# Fitting a nanobody to acylphosphatase

How do you cover a greasy patch without stranding the charges around it? This site on a Chloroflexota acylphosphatase sets isoleucine and methionine beside aspartate and arginine, with strand backbone nearby. A binder that pushes water off this surface has to offer the polar groups something in return.

Target sequence: MKTVELTVRGRVQGVGFRIFVAMTADRLKISGWVKNLPDGSVQIRATAPRLVIDELITAIGVGPRGSRVEQVETRKQKTPGNLPGGFEIRQGFAIAEFRDGGDG

Starting nanobody: QVQLVESGGALVQPGGSLRLSCAASGFTLGNVLMRWYRQAPGKEREWVAGINTGDGTTSYEDSVKGRFTISRDDARNTVYLQMNSLKPEDTAVYYCAKTDVDDDSEDEEYWGQGTQVTVSS

A model of the two together, with the target as the first chain:
């Protein structure tokens, strides 16, 4: 098992990217989370076998319709002792007083 | 308040079919991730199927692909799981879940109380 942190840059917020990532992670049985960052990027924490993480990265590079992935930065992370039981979508930035108006 | 109520679970023979319903209240089905999970006795809960209600995209766990279909009916505010060619290993309590992407709460998932599916000869 490997744990990575991915930072995805481009047109990746407000285009359903977080839901796309969560649905991909469900299919691949990946544990972790995804959230939006204030700088417009999407951050993903993923724990899975190396080949499964590679498949996630390939899927992320394609992204959902309406997205444009320009960069995927990968950072290795220590696998936490308490893994989440699945893949979660998290709020990723300081409260903006209103709901996200995009696809997530 | 968000509420999910699963129904339609029953005892069926192998090869049979069931349709599970997840009636939602407190939100509309637009632009959310709706998921079905199941938990067999003595096992961890596992993901079964999901639907992005914004664009209609669906995905399935490999062992149910081609047998199970997730769908929705916006007029009834209900998500369905059509289960065909049922096998004894499909025996579990089935749960519907909503993953909220628009809430301030970090890891908020809303769950129903589940419906029992038993496949036995």
């Amino acid at each position: 098992m490997k744990t990575v942190e991915l930072t995805v840059r481009g047109r990746v917020q407000g285009v359903g990217f977080r839901i796309f990532v969560a649905m991909t992670a469900d299919r691949l049985k990946i544990s972790g989370w995804v959230k939006n960052l204030p700088d417009g990027s999407v951050q993903i924490r993923a724990t899975a076998p190396r080949l499964v993480i590679d498949e996630l990265i390939t899927a992320i590079g394609v992204g959902p319709r309406g997205s444009r992935v320009e960069q995927v930065e990968t950072r290795k992370q220590k696998t936490p002792g308490n893994l989440p039981g699945g893949f979660e979508i998290r709020q990723g930035f300081a409260i903006a007083e209103f709901r996200d108006g995009g696809d997530g | 308040q968000v509420q999910l109520v699963e129904s339609g679970g029953a005892l069926v023979q192998p090869g049979g079919s069931l349709r599970l319903s997840c009636a939602a209240s407190g939100f509309t089905l637009g632009n959310v991730l709706m998921r079905w999970y199941r938990q067999a006795p003595g096992k961890e809960r596992e993901w079964v199927a999901g639907i992005n209600t914004g664009d209609g995209t669906t995905s399935y766990e490999d062992s149910v692909k081609g047998r199970f279909t997730i769908s929705r009916d916006d007029a009834r505010n209900t998500v369905y799981l059509q289960m065909n060619s049922l096998k004894p290993e499909d025996t579990a309590v089935y749960y519907c879940a909503k993953t909220d992407v628009d809430d301030d709460s970090e890891d908020e998932e809303y769950w129903g109380q589940g419906t029992q599916v038993t496949v036995s000869s």

Every structure and binding outcome here is a computed prediction, with no affinity measurement behind it. Residues are numbered sequentially along each chain, without an antibody scheme.

At the start, binder Leu33 and Asn52 cover Ile19 and Met23 on a target helix. Binder Arg35 and Trp47 engage target Asp26, and binder Glu61 pairs with target Lys29, while the CDR3 loop reaches target Ile89 and Arg90. Each round changes the parent, the best design so far.

## Round 1: R35Y

The predicted consequence of R35Y is weaker binding. Arg35, in CDR1, forms a salt bridge with target Asp26 and hydrogen-bonds to the backbone of target Phe87. With tyrosine, the binder has no reliable placement, plausibly because a neutral ring cannot replace that charge pairing.

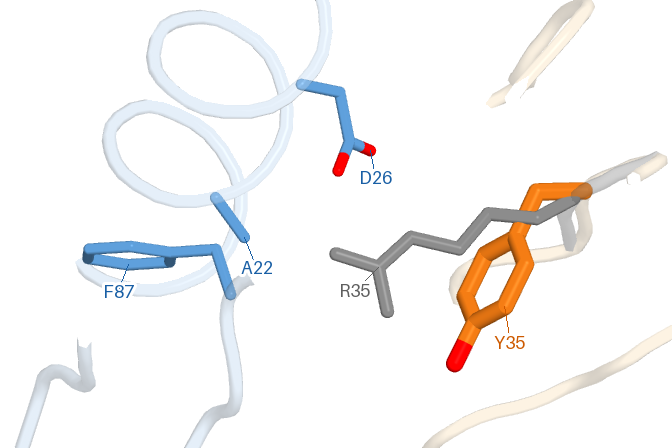
R35Y overlaid on the parent's pose, with the old side chain gray, the new one orange, and target Ala22, Asp26 and Phe87 blue. Dashes in these pictures mark polar contacts in a single prediction; the discussion ignores those that don't recur across predictions.

## Round 2: N52L and D104Y

For N52L with D104Y, the call is weaker predicted binding. Asn52 in CDR2 rests against target Ile19 and Met23, while Asp104 in CDR3 only grazes target Gln91 and Ile95. The variant's position is uncertain, and either change could be responsible.

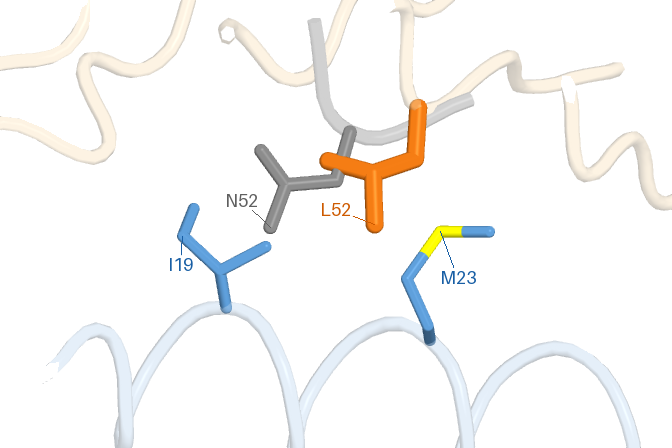
N52L beside target Ile19 and Met23.

## Round 3: E106I

Swap in E106I and the nanobody is expected to bind much like the parent. The pose moves, but either side chain at this CDR3 position merely brushes target Gln91, apparently leaving isoleucine little to bury. The parent stays.

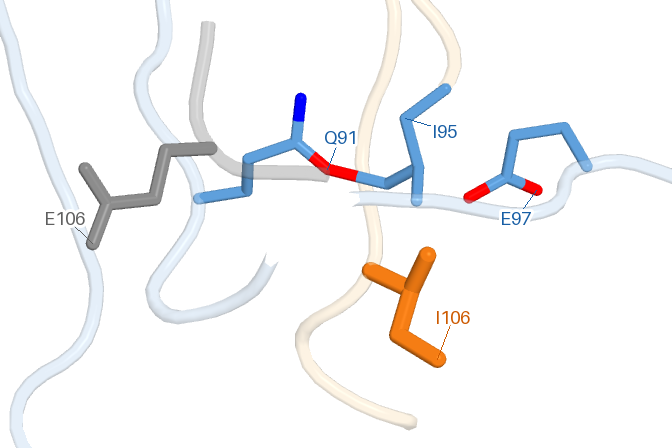
E106I near target Gln91, Ile95 and Glu97, with the parent overlaid on the new pose.

## Round 4: R35N

R35N results in weaker modelled binding. No dependable pose emerges. Asparagine can donate hydrogen bonds, but it is uncharged and probably too short to link target Asp26 and Phe87 as arginine does.

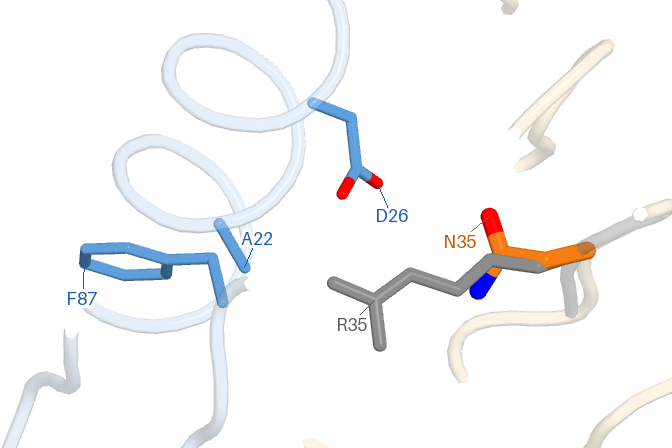
R35N overlaid on the parent's pose, with target Ala22, Asp26 and Phe87.

## Round 5: N52Y

The prediction for N52Y is weaker binding than the parent's. An aromatic ring might seem a natural partner for target Ile19 and Met23, yet the complex becomes uncertain. The spot may prefer asparagine's compact, polar amide.

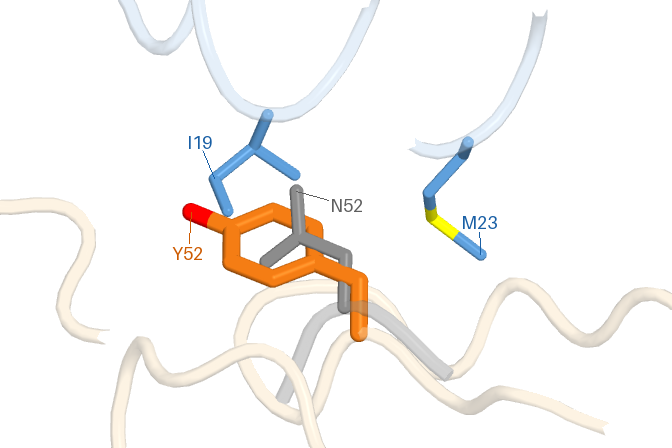
N52Y beside target Ile19 and Met23.

## Round 6: R35Q, D102I and D104T

Introduce R35Q, D102I and D104T, and predicted binding falls. The variant lacks a clear pose. In the parent, Asp102 has no stable target contact and Asp104 only marginal ones, so losing Arg35's salt bridge is the likeliest cause, though it is not isolated here.

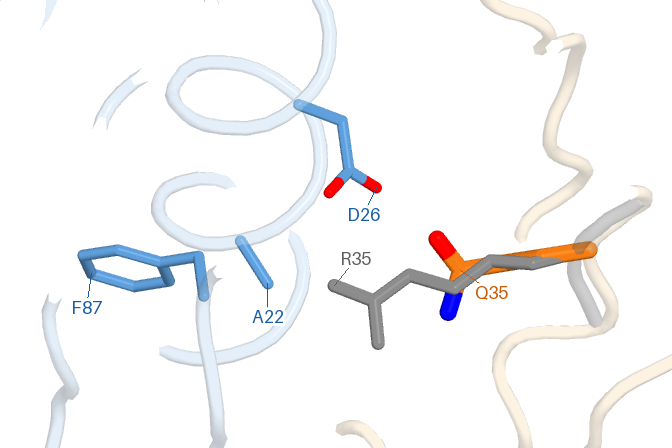
R35Q overlaid on the parent's pose, with target Ala22, Asp26 and Phe87.

## Round 7: S59D and D107N

The computed effect of S59D with D107N is stronger binding, making this the new parent. In CDR2, Ser59 hardly reaches target Met23, whereas Asp59 lies against target Arg27 and forms a salt bridge with it. In CDR3, Asn107 gives up aspartate's contact with target Arg90 and just skims Gln91. Binder Asn52 also stops resting on target Met23. The new charge pair is an appealing explanation, but neither change is tested alone.

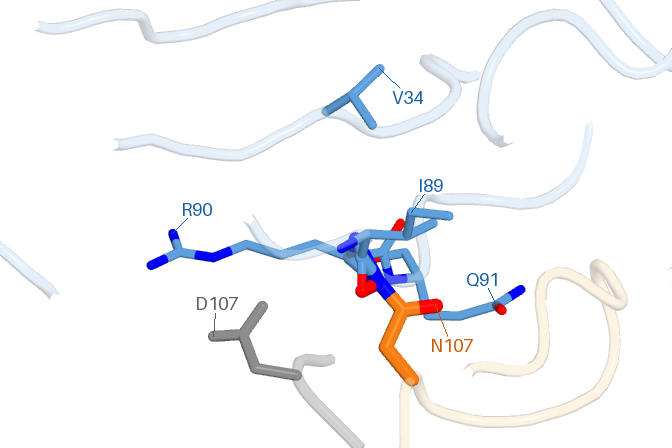
D107N near target Val34, Ile89, Arg90 and Gln91, with the parent overlaid on the new pose.

## Round 8: T58F

For T58F, the call is far weaker predicted binding. Thr58 in CDR2 makes only glancing contact with target Met23, and the variant cannot be placed reliably. So small a contact does not explain the loss; the bulky ring may disturb CDR2 itself.

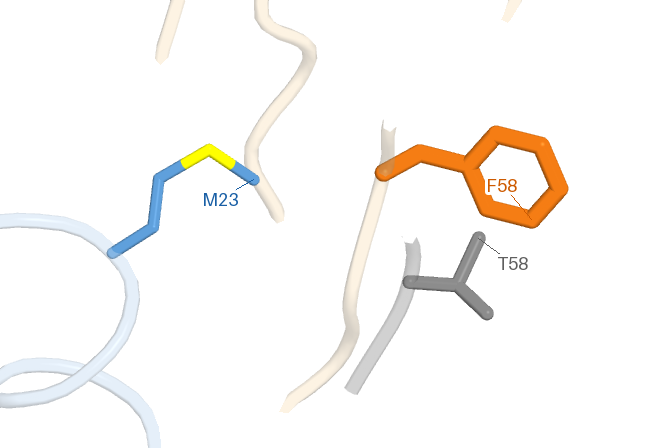
T58F beside target Met23.

## Round 9: L33Y

Swap in L33Y and the nanobody becomes a stronger predicted binder. Tyr33 in CDR1 keeps leucine's contacts with target Ile19 and Met23, extends to Ala22 and Asp26, and hydrogen-bonds to Asp26. Binder Asp59 also settles against target Met23. Tyrosine seems to match the helix's mixed chemistry, with a ring for the hydrophobic patch and a hydroxyl for the acid beside it. The change is carried forward.

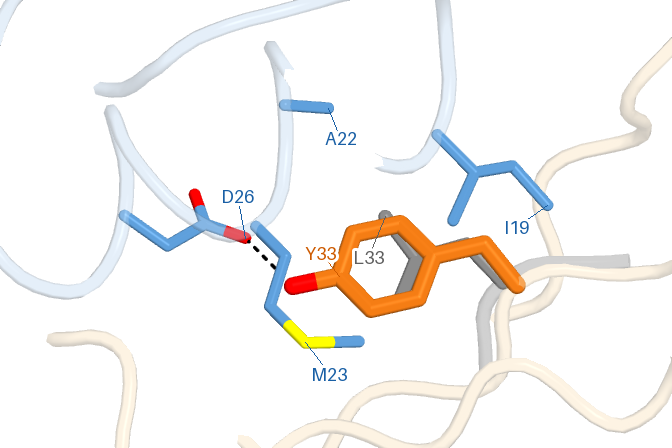
L33Y with target Ile19, Ala22, Met23 and Asp26.

## Round 10: Y33I, I51L and D102L

Together, Y33I, I51L and D102L weaken modelled binding sharply. No convincing pose remains. Isoleucine lacks the reach and hydroxyl that Tyr33 offers target Asp26, a likely cost. Binder Ile51 and Asp102 only graze target Met23 and Arg18 respectively, although their replacements could contribute too.

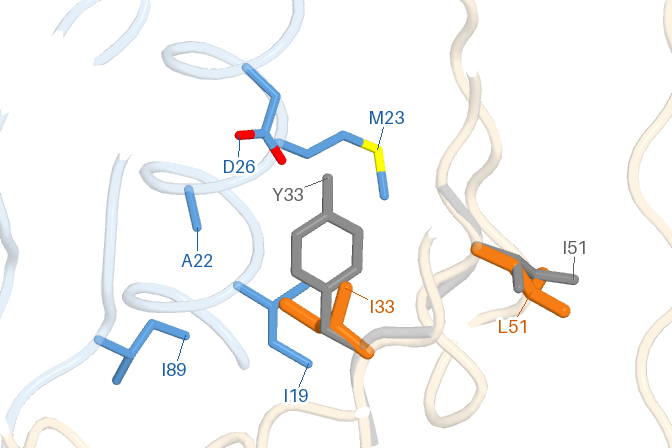
Y33I and I51L overlaid on the parent's pose, with target Ile19, Ala22, Met23, Asp26 and Ile89.

## Round 11: Y33W, S105G and E106R

The prediction for Y33W, S105G and E106R is much weaker binding. The complex is again unresolved. Tryptophan is aromatic, but larger than tyrosine and without its hydroxyl. Glycine may loosen CDR3 where Ser105 brushes target Gln91, and arginine reverses the charge of Glu106, which in this parent lies against target Phe93. These effects cannot be separated.

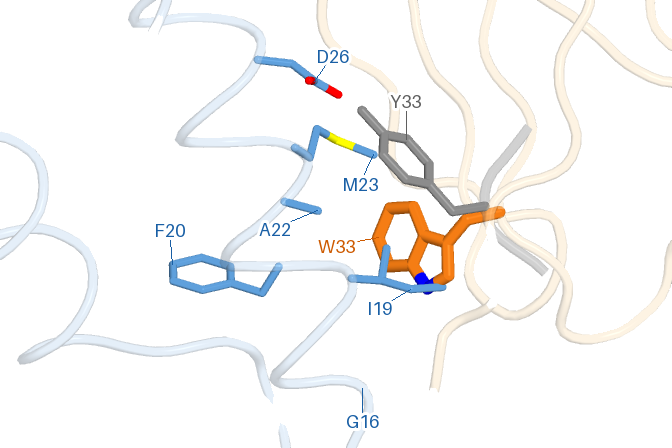
Y33W overlaid on the parent's pose, with target Gly16, Ile19, Phe20, Ala22, Met23 and Asp26.

## Round 12: D102S, D104K and E108S

Bring in D102S, D104K and E108S, and predicted binding strengthens. Ser108 hydrogen-bonds to the backbone of target Ile89, where Glu108 had no lasting contact. Ser102 loses a faint contact with target Arg18, and Lys104, like aspartate before it, only skims target Gln91. The new bond may help, as may reduced repulsion within a very acidic CDR3. All three changes join the parent.

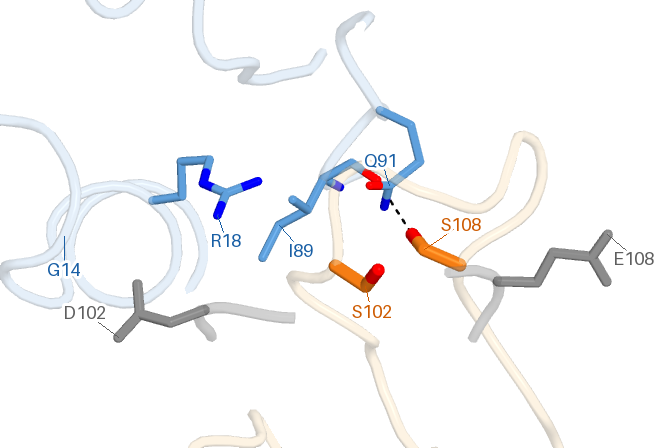
E108S and D102S with target Gly14, Arg18, Ile89 and Gln91.

## Round 13: E106I

On this parent, E106I leaves computed binding about the same. The binder shifts, but neither glutamate nor isoleucine holds a steady target contact, consistent with a peripheral position. The change is not kept.

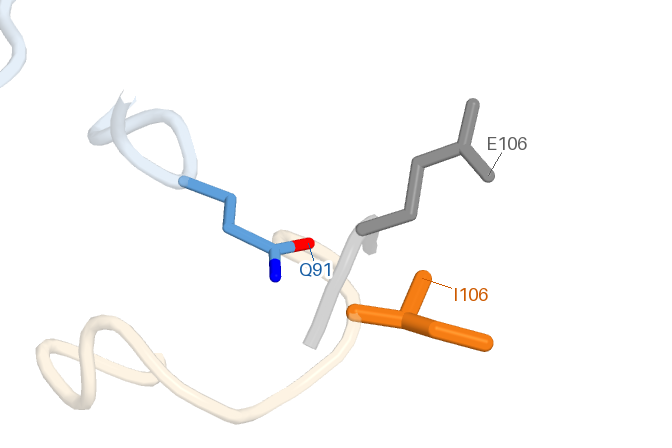
E106I near target Gln91.

## Round 14: V32Y, R35Y and S108R

For V32Y, R35Y and S108R, the call is a large drop in predicted binding. The variant has no trustworthy placement. In the parent, Val32 lightly touches target Ile19, Ser108 bonds to target Ile89, and Arg35 pairs with target Asp26. R35Y is the main suspect because it was unfavorable alone, but the others may add to the loss.

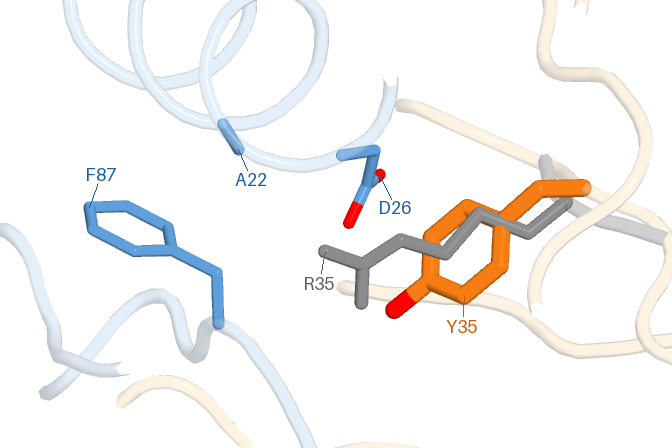
R35Y overlaid on the parent's pose, with target Ala22, Asp26 and Phe87.

## Round 15: N52I

Swap in N52I and the nanobody ends up a far weaker predicted binder. Ile52 contacts target Ile19 and Met23, where Asn52 rests only on Ile19. The pose moves, and binder Glu61 gains packing against target Lys29. These added contacts do not explain the loss, but as with tyrosine, a larger, more hydrophobic residue seems a poor fit.

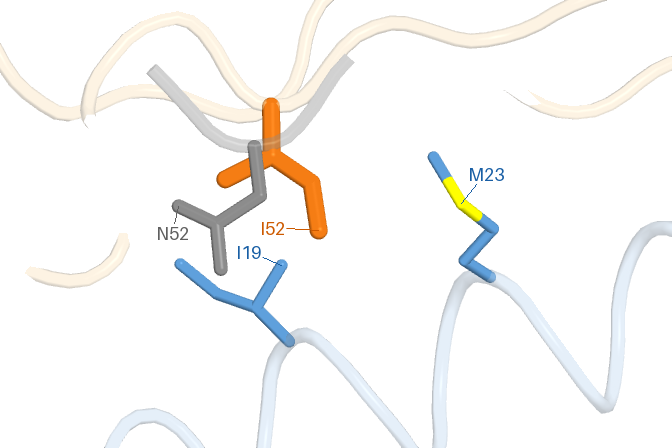
N52I beside target Ile19 and Met23.

## Round 16: S108K

The predicted consequence of S108K is stronger binding, and the change is kept. Lys108 loses serine's bond to the target Ile89 backbone and finds no stable partner. However, the pose shifts and binder Asn107 now nestles against target Arg90 and Gln91, so the benefit may be indirect. It comes despite binder Lys65 approaching the similarly charged target Arg27.

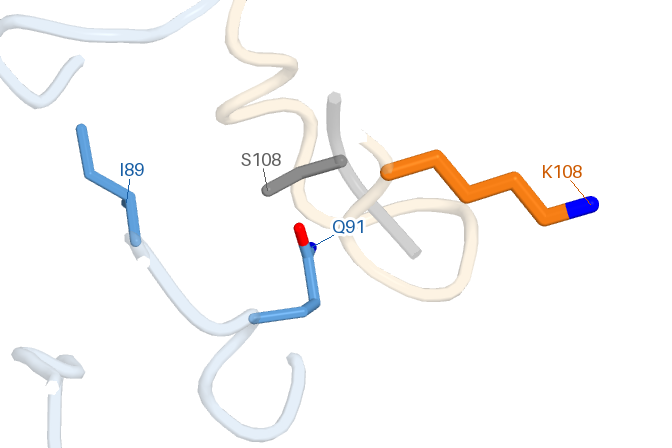
S108K near target Ile89 and Gln91.

## Round 17: N52F, V101L and N107P

The prediction for N52F, V101L and N107P is far weaker binding. No clear pose survives, and each change has a plausible cost. Phenylalanine adds hydrophobic bulk at position 52. Leucine enlarges Val101, which fits against target Ile19 and Ile89. Proline removes the hydrogen-bond donors of Asn107, a residue that bonds to the backbone of target Arg90 and Gln91.

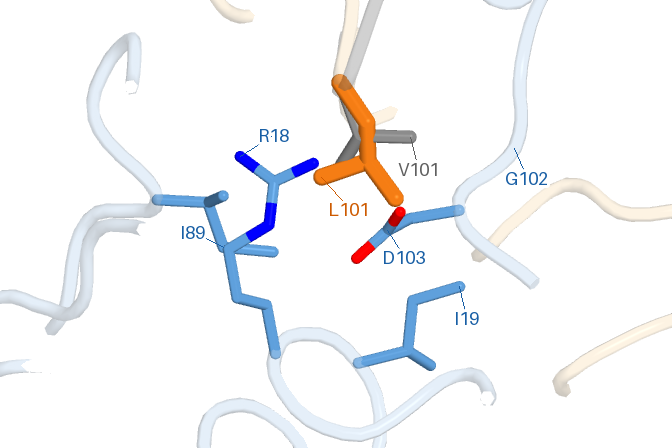
V101L with target Arg18, Ile19, Ile89, Gly102 and Asp103.

## The design with L33Y, S59D, D102S, D104K, D107N and E108K

The best design comes from round 16. It is predicted to bind far better than the starting nanobody, with a confidently modelled interface.

Final sequence: QVQLVESGGALVQPGGSLRLSCAASGFTLGNVYMRWYRQAPGKEREWVAGINTGDGTTDYEDSVKGRFTISRDDARNTVYLQMNSLKPEDTAVYYCAKTDVSDKSENKEYWGQGTQVTVSS

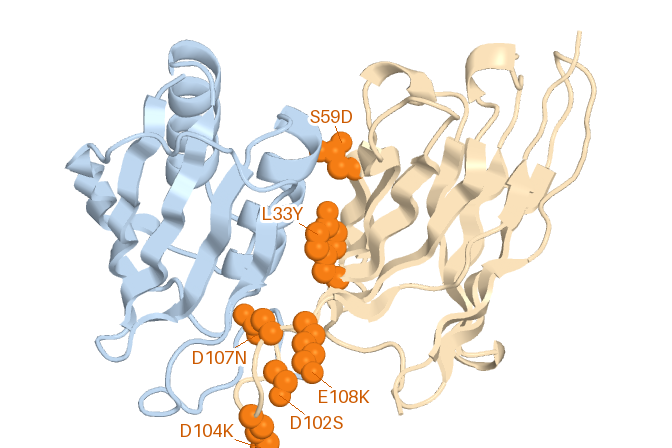
The final complex, with the target pale blue, the binder pale orange, and side chains that differ from the start as orange spheres.

## What this target wants

Along the helix, the predictions favor surrounding target Asp26 with binder Arg35, Trp47 and Tyr33, which supply a positive charge and hydrogen bonds while the tyrosine ring covers target Ile19 and Met23. Acidic side chains at binder positions 59 and 61 complement target Arg27 and Lys29.

Along the strand, the favored design sets compact Thr99 and Val101 against target Ile89, with Val101's backbone bonded to target Arg18 and Asn107 bonded to the backbone of target Arg90 and Gln91. A less acidic CDR3 with Lys108 fares better, although removing the charge at 106 alone makes little difference.

The predictions argue against replacing binder Arg35, putting larger hydrophobic residues at 52, or placing phenylalanine at 58. Less directly, they also discourage trading Tyr33 for isoleucine or tryptophan. They favor covering the greasy patch while giving its charged neighbors polar partners.